# Nanobody variants against an Aliarcobacter butzleri phage tail assembly protein

The target was a phage tail assembly protein from Aliarcobacter butzleri: MNTTGSEKVKAYIGDMELEFETPLNVGGKEISKITLREPTVEDLEAVEHMESKLRQTYTIIANIGGFTVDEVRKFPSQVFMRLQEKVSPFLF

The starting nanobody, numbered sequentially rather than by an antibody scheme, was: EVQLVESGGGLVQPGRSLTLSCAASGFFFPFSIWGWYRQAPGKQRELVAAIRIGGANYADSVKGRFTISRDNAKNSIYLQMNSLRPEDTALYYCAKLFSAGFDGDISFIPLYWGQGTQVTVSS

All structures and binding effects described here were computed, and none was measured.

## Arg52 to Ser, Ser99 to Leu, Ala100 to Leu

The first candidate changed binder Arg52 to Ser in CDR2 and both Ser99 and Ala100 to Leu in CDR3, and scored far below the start. Arg52 had formed a salt bridge with target Glu71, and Ser99 had hydrogen-bonded to the backbone of target Val69, which a leucine side chain cannot do. No reliable binding mode emerged, so the cause remained uncertain.

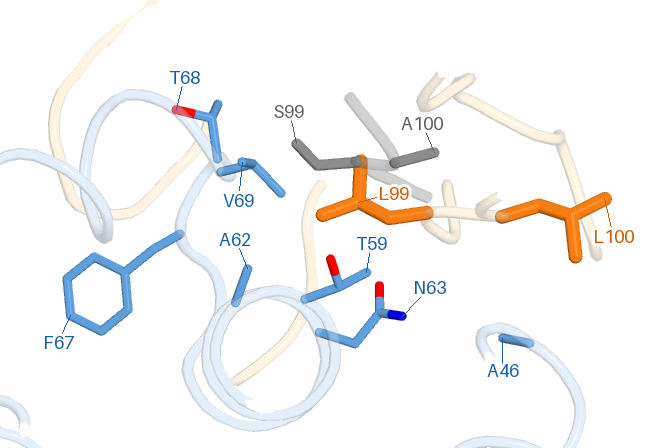
Ser99 to Leu and Ala100 to Leu near target Asn63, Thr68 and Val69, with old side chains gray, new ones orange and target residues blue. Dashes in these pictures mark polar contacts in a single prediction; the text goes by what most predictions agree on, which may be fewer bonds.

## Phe31 to Leu, Ser99 to Tyr

Pairing Phe31 to Leu in CDR1 with Ser99 to Tyr also ranked far lower than the start. Phe31 had rested against target Thr35 and Gly65, but the candidate could not be placed with confidence. Tyrosine may have been too large for the serine's site beside target Thr68.

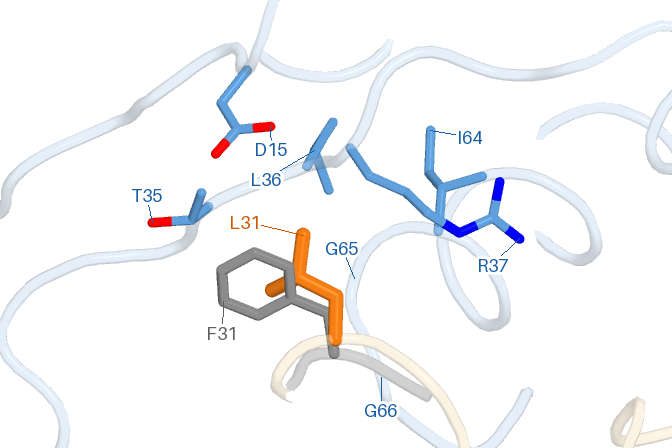
Phe31 to Leu near target Thr35, Arg37 and Gly65.

## Ile33 to Ala, Arg52 to Ser, Gly54 to Asp

With Ile33 to Ala, Arg52 to Ser and Gly54 to Asp, the modelled interaction became much weaker than the start's, and its geometry was uncertain. Alanine removed most of a CDR1 side chain that had covered target Gly66, while aspartate may have brought an unwelcome negative charge near target Glu71.

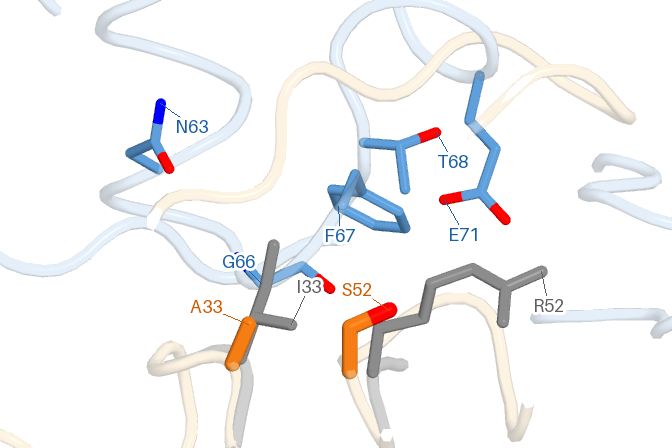
Ile33 to Ala and Arg52 to Ser, overlaid on the earlier pose near target Gly66 and Glu71.

## Phe31 to Ile, Arg52 to Ser, Phe102 to Gly

The candidate combining Phe31 to Ile, Arg52 to Ser and Phe102 to Gly scored far above the start and became the current lead. Binder Ile31 kept the main-chain hydrogen bond to target Gly66 and leaned on target Arg37. Ser52 replaced the salt bridge to target Glu71 with a hydrogen bond, and both it and binder Ile33 now met target Phe67. Position 102 stayed peripheral, and binder Tyr112 lost its bond to target Glu42.

The shorter serine may have let the loops settle against Phe67. It had also appeared in two poorly ranked candidates, however, so its companions evidently mattered.

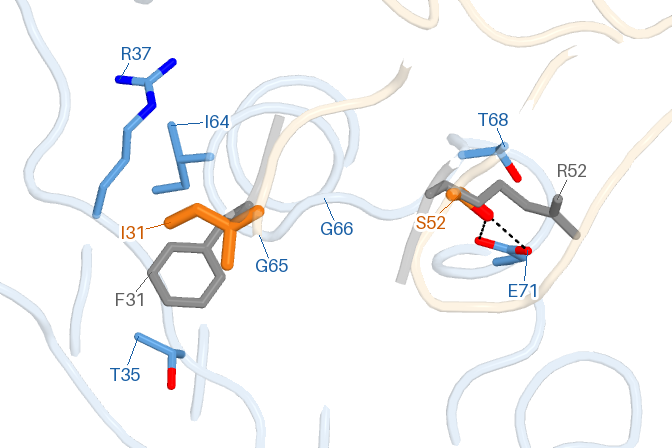
Phe31 to Ile and Arg52 to Ser near target Arg37, Gly66 and Glu71.

## Gly54 to Arg, Ile106 to Leu

Together, Gly54 to Arg and Ile106 to Leu were predicted to destabilize the complex severely relative to the current lead, leaving no dependable pose. Gly54 had lain near target Val26, Lys29 and Phe67, where arginine might have met crowding or repulsion. Ile106, in CDR3, had only brushed target Asp70.

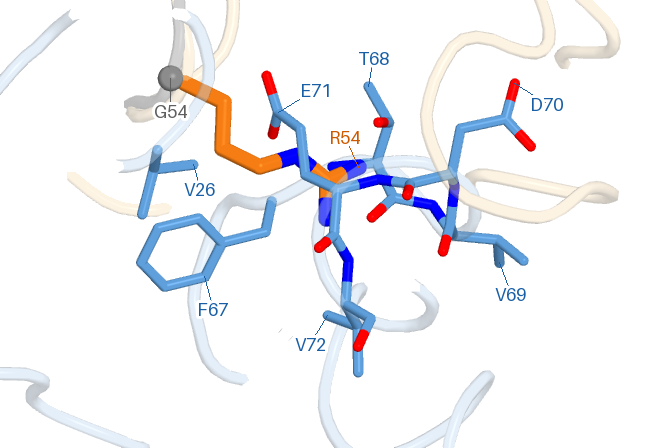
Gly54 to Arg, overlaid on the earlier pose near target Val26, Phe67 and Glu71.

## Ile33 to Ala, Ile53 to Ser

Changing Ile33 to Ala and Ile53 to Ser was predicted to be strongly deleterious. Both isoleucines had pressed against target Gly66 and Phe67. Shortening them probably stripped the hydrophobic cover from that loop, although the new complex was too uncertain to inspect.

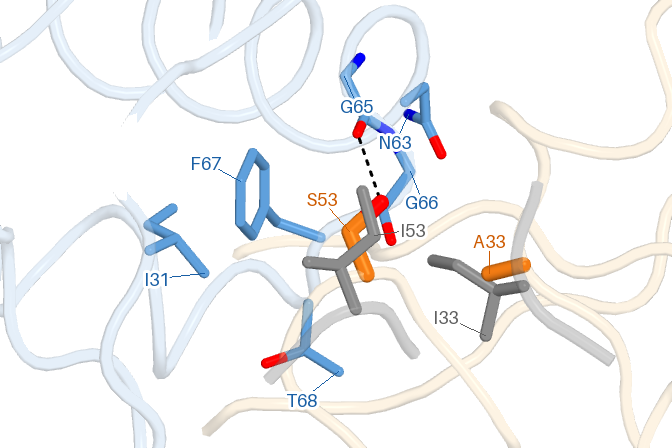
Ile33 to Ala and Ile53 to Ser near target Gly66 and Phe67.

## Ser52 to Leu, Gly101 to Ile

A candidate carrying Ser52 to Leu and Gly101 to Ile ranked far lower than the current lead and had no convincing placement. Leucine lacked the hydroxyl that had bonded to target Glu71, and isoleucine put a branched side chain where a flexible glycine had skimmed target Val69. Either could have been responsible.

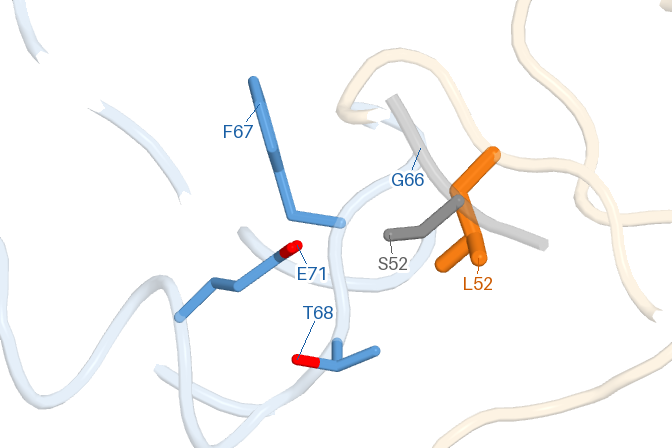
Ser52 to Leu near target Phe67 and Glu71.

## Gly101 to Val, Gly102 to Phe

The CDR3 substitutions Gly101 to Val and Gly102 to Phe made the modelled interaction weaker. Val101 actually gained packing against target Val69 and Arg73 and a backbone hydrogen bond to target Arg55, while Phe102 only grazed Arg55. These contacts did not explain the decline; perhaps the loop needed glycine's conformational freedom.

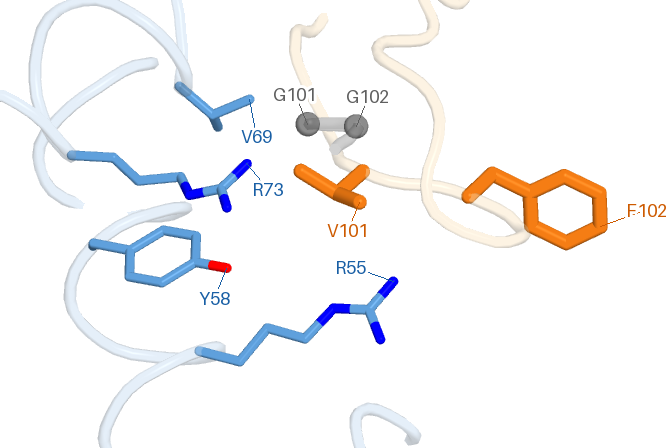
Gly101 to Val and Gly102 to Phe near target Arg55, Val69 and Arg73.

## Ser32 to Arg, Ser52 to Thr

Ser32 to Arg with Ser52 to Thr scored below the current lead. Unlike the largely unengaged Ser32, Arg32 bonded to the backbone of target Thr35 and Ile64, but it brought a positive charge close to target Arg37. Binder Ile31 lost its hold on Arg37 and Gly66 as the CDR1 contacts rearranged. Thr52, despite its hydroxyl, did not keep the bond to target Glu71.

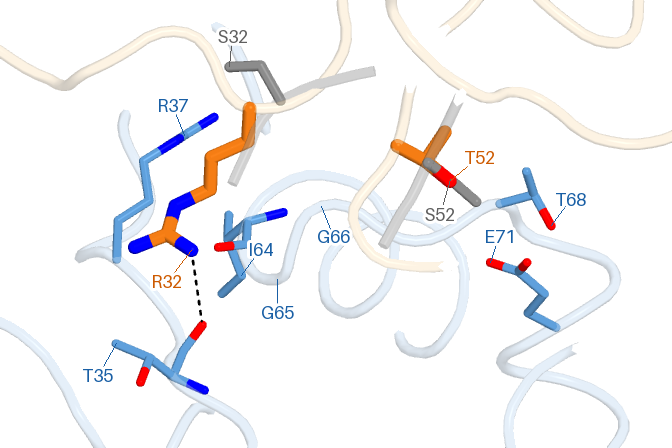
Ser32 to Arg and Ser52 to Thr near target Thr35, Arg37 and Glu71.

## Gly54 to Lys, Ala100 to Val

Substituting Gly54 to Lys and Ala100 to Val was predicted to destabilize the complex greatly. The backbone of Ala100 had bonded to target Arg55, but without a trustworthy pose the fate of that bond was unknown. Lysine, like arginine before it, may have been poorly accommodated near target Lys29.

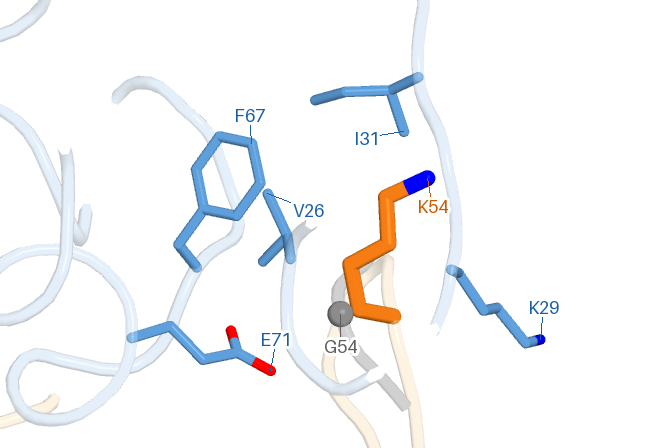
Gly54 to Lys near target Val26, Lys29 and Glu71.

## Phe28 to Ile, Ile31 to Phe

The CDR1 pair Phe28 to Ile and Ile31 to Phe was predicted to be neutral, and the current lead was kept. Residue 28 still lay against target Arg37. Phe31 spread across target Asp15, Thr35 and Arg37 but lost the main-chain bond to Gly66, so broader packing may have offset the missing bond.

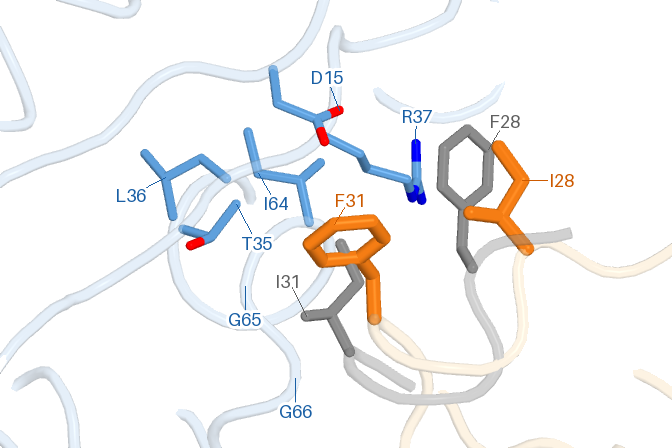
Phe28 to Ile and Ile31 to Phe near target Asp15, Thr35 and Arg37.

## Phe28 to Thr, Ala100 to Leu

With Phe28 to Thr and Ala100 to Leu, the candidate ranked higher and became the current lead. Thr28 gave up most of the contact with target Arg37, and Leu100, only lightly touching target Met50 and Val69, lacked alanine's backbone bond to target Arg55. Binder Gly102 gained a backbone bond to target Asp70, but overall the contacts offered no clear explanation.

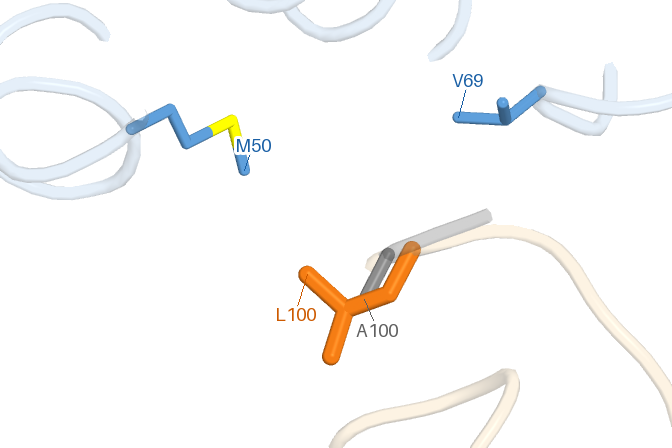
Ala100 to Leu near target Met50 and Val69.

## Phe98 to Tyr, Ser99 to Thr

Phe98 to Tyr plus Ser99 to Thr scored far below the current lead. Phe98 had sat against the target's helical residues Ala46, Thr59 and Asn63; tyrosine gained a hydrogen bond to target Asp43 but lost Thr59. Thr99 kept the serine's bonds and added packing, while binder Gly102 lost its bond to target Asp70. Such a large penalty for one hydroxyl and one methyl suggested a closely fitted site.

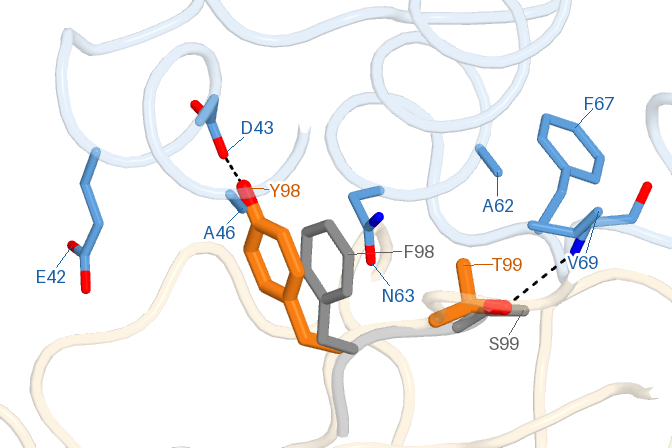
Phe98 to Tyr and Ser99 to Thr near target Asp43, Ala46 and Asn63.

## Gly54 to Ile, Phe98 to Asn

The modelled interaction got weaker with Gly54 to Ile and Phe98 to Asn. Ile54 nestled against target Val26, Lys29, Phe67 and Glu71, so the model could accommodate a side chain there. Asn98 retained only target Asn63, and the bond from Gly102 to target Asp70 disappeared. Losing the aromatic ring plausibly outweighed any gain at 54.

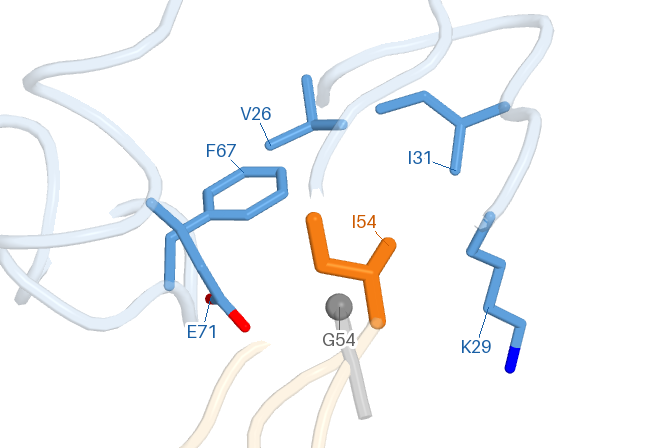
Gly54 to Ile near target Val26, Lys29 and Phe67.

## Ser52 to Gly, Leu100 to Phe, Gly102 to Tyr

Combining Ser52 to Gly, Leu100 to Phe and Gly102 to Tyr was predicted to be highly deleterious. Tyr102 reached target Arg55 and Arg73, while Phe100 remained marginal. Gly52 lost target Phe67 and Glu71, binder Ile33 also left Phe67, and binder Ile31 lost its bond to target Gly66. The new CDR3 packing apparently could not compensate for a looser grip on that loop.

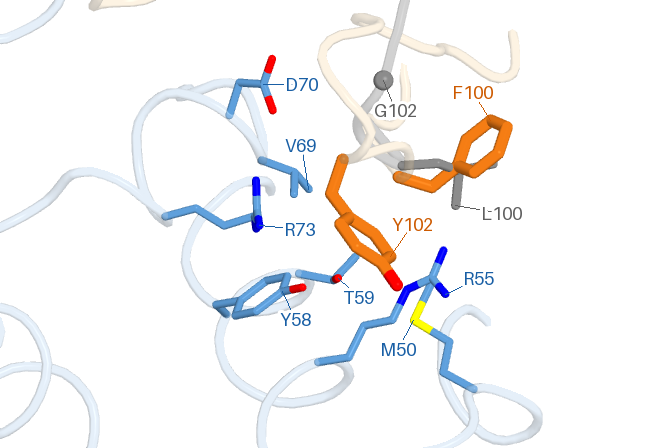
Leu100 to Phe and Gly102 to Tyr near target Met50, Arg55 and Arg73.

## Leu100 to Ala, Ile106 to Pro

Leu100 to Ala together with Ile106 to Pro was predicted to stabilize the complex, and this candidate became the current lead. Residue 100 stayed at the fringe, and neither residue at 106 made lasting contact. Next door, binder Asp105 gained packing and a hydrogen bond with target His49, while Gly102 let go of target Asp70. Proline restricts the backbone and may have positioned Asp105, though its effect was not isolated.

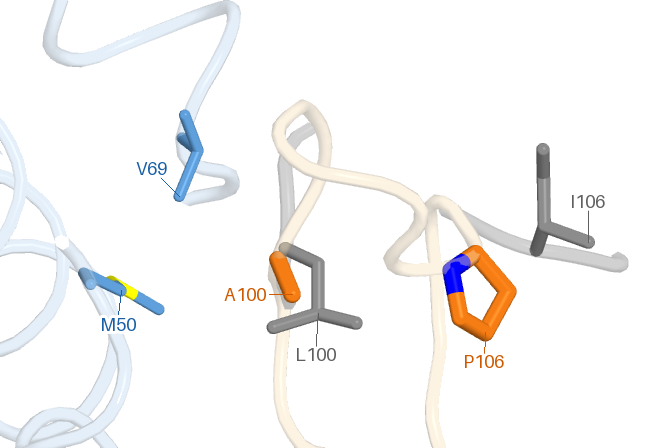
Leu100 to Ala and Ile106 to Pro, shown with target Met50 and Val69.

## Ser32 to Asp, Leu97 to His

The candidate with Ser32 to Asp and Leu97 to His ranked far lower than the current lead. Asp32 gained a salt bridge to target Arg37, residue 97 still hardly reached target Asn63, and further contacts appeared elsewhere. None of this explained the drop, although a polar histidine might have disturbed the base of CDR3.

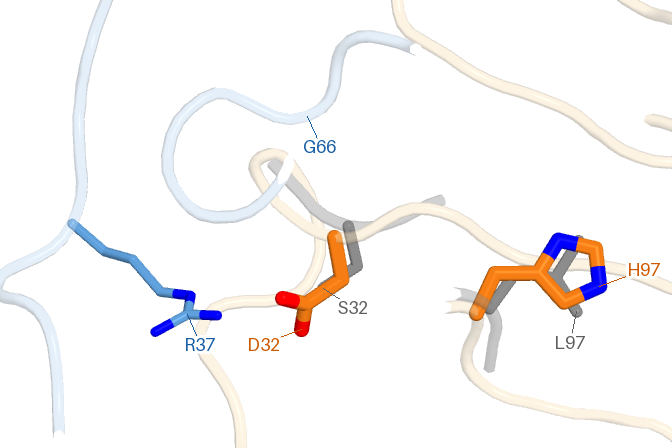
Ser32 to Asp and Leu97 to His, shown with target Arg37 and Gly66.

## Ser52 to Arg, Asp103 to Tyr

After Ser52 to Arg and Asp103 to Tyr, the modelled interaction was much weaker. Arg52 recovered its salt bridge with target Glu71, but both it and binder Ile33 lost target Phe67. Tyr103 exchanged a salt bridge to target Arg55 for simple packing, and binder Asp105 parted from target His49. Both substitutions could therefore have contributed.

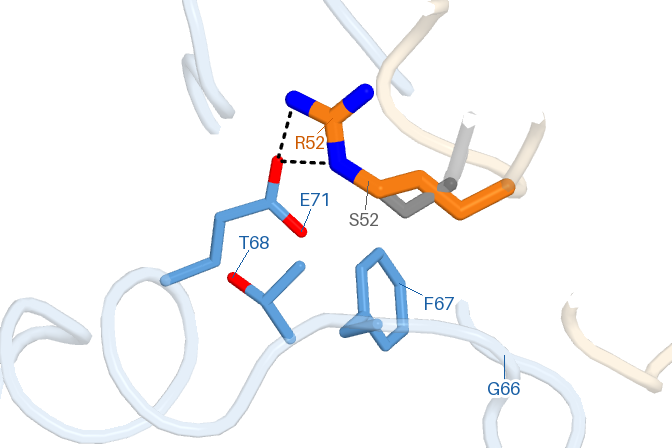
Ser52 to Arg near target Phe67 and Glu71.

## Ile53 to Val, Ser99 to Thr

Ile53 to Val with Ser99 to Thr scored below the current lead. Val53 preserved the contacts with target Gly66 and Phe67 and added a backbone bond to target Lys29. Thr99 kept its bonds to target Asn63 and Val69 while touching more of the surrounding surface. No lost attraction explained the result, but both Thr99 candidates fell, hinting that the extra methyl crowded the site.

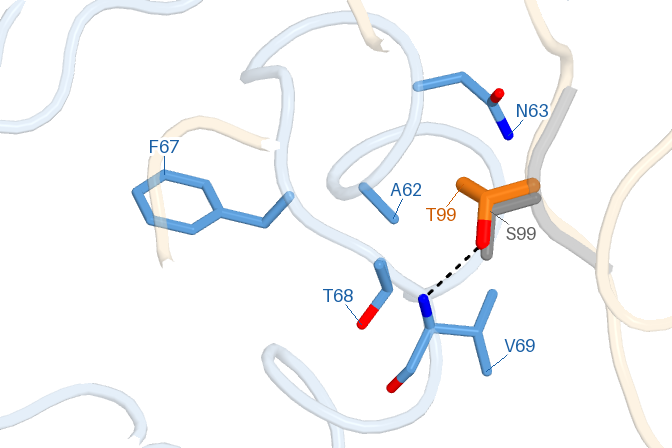
Ser99 to Thr near target Ala62, Asn63 and Val69.

## The final design

The best candidate overall carried Phe28 to Thr, Phe31 to Ile, Arg52 to Ser, Phe102 to Gly and Ile106 to Pro, with position 100 back at alanine. It ranked far higher than the start, and its interface was predicted with confidence.

Its sequence was: EVQLVESGGGLVQPGRSLTLSCAASGFTFPISIWGWYRQAPGKQRELVAAISIGGANYADSVKGRFTISRDNAKNSIYLQMNSLRPEDTALYYCAKLFSAGGDGDPSFIPLYWGQGTQVTVSS

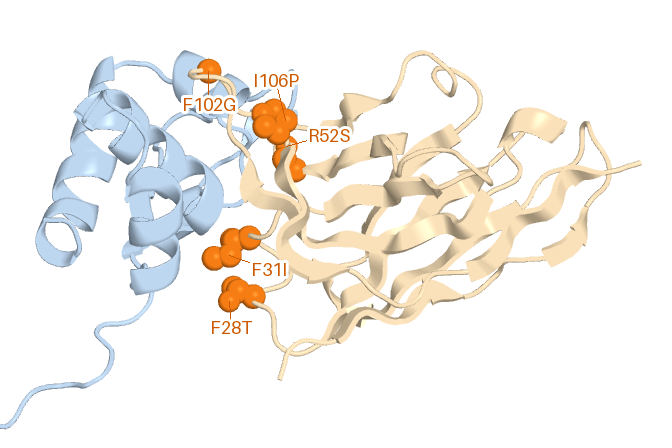
The final complex, with the target pale blue, the binder pale orange and side chains that differ from the start as orange spheres.

## What this target wants from a binder

Every candidate carried several substitutions, so preferences at single positions remain inferences. The predictions favored close cover of the target's Gly66 and Phe67 by binder Ile33 and Ile53, with a small Ser52 touching Phe67 and bonding to target Glu71. Binder position 31 accepted either Ile or Phe beside target Arg37.

In CDR3, they favored the plain aromatic ring of Phe98 against target Ala46, Thr59 and Asn63, and a compact Ser99 bonded to target Asn63 and Val69. Beyond these, the preferred loop had glycines at 101 and 102, aspartates at 103 and 105 facing target Arg55 and His49, and proline at 106.

The predictions disfavored candidates that shortened Ile33 or Ile53, enlarged Ser99, put a charge at 32 or 54, or replaced Ser52, Phe98 or those two glycines. Extra contacts, even salt bridges, often accompanied a lower rank, so preserving the close fit around the target's Gly66 to Val69 stretch appeared to matter more than adding to it.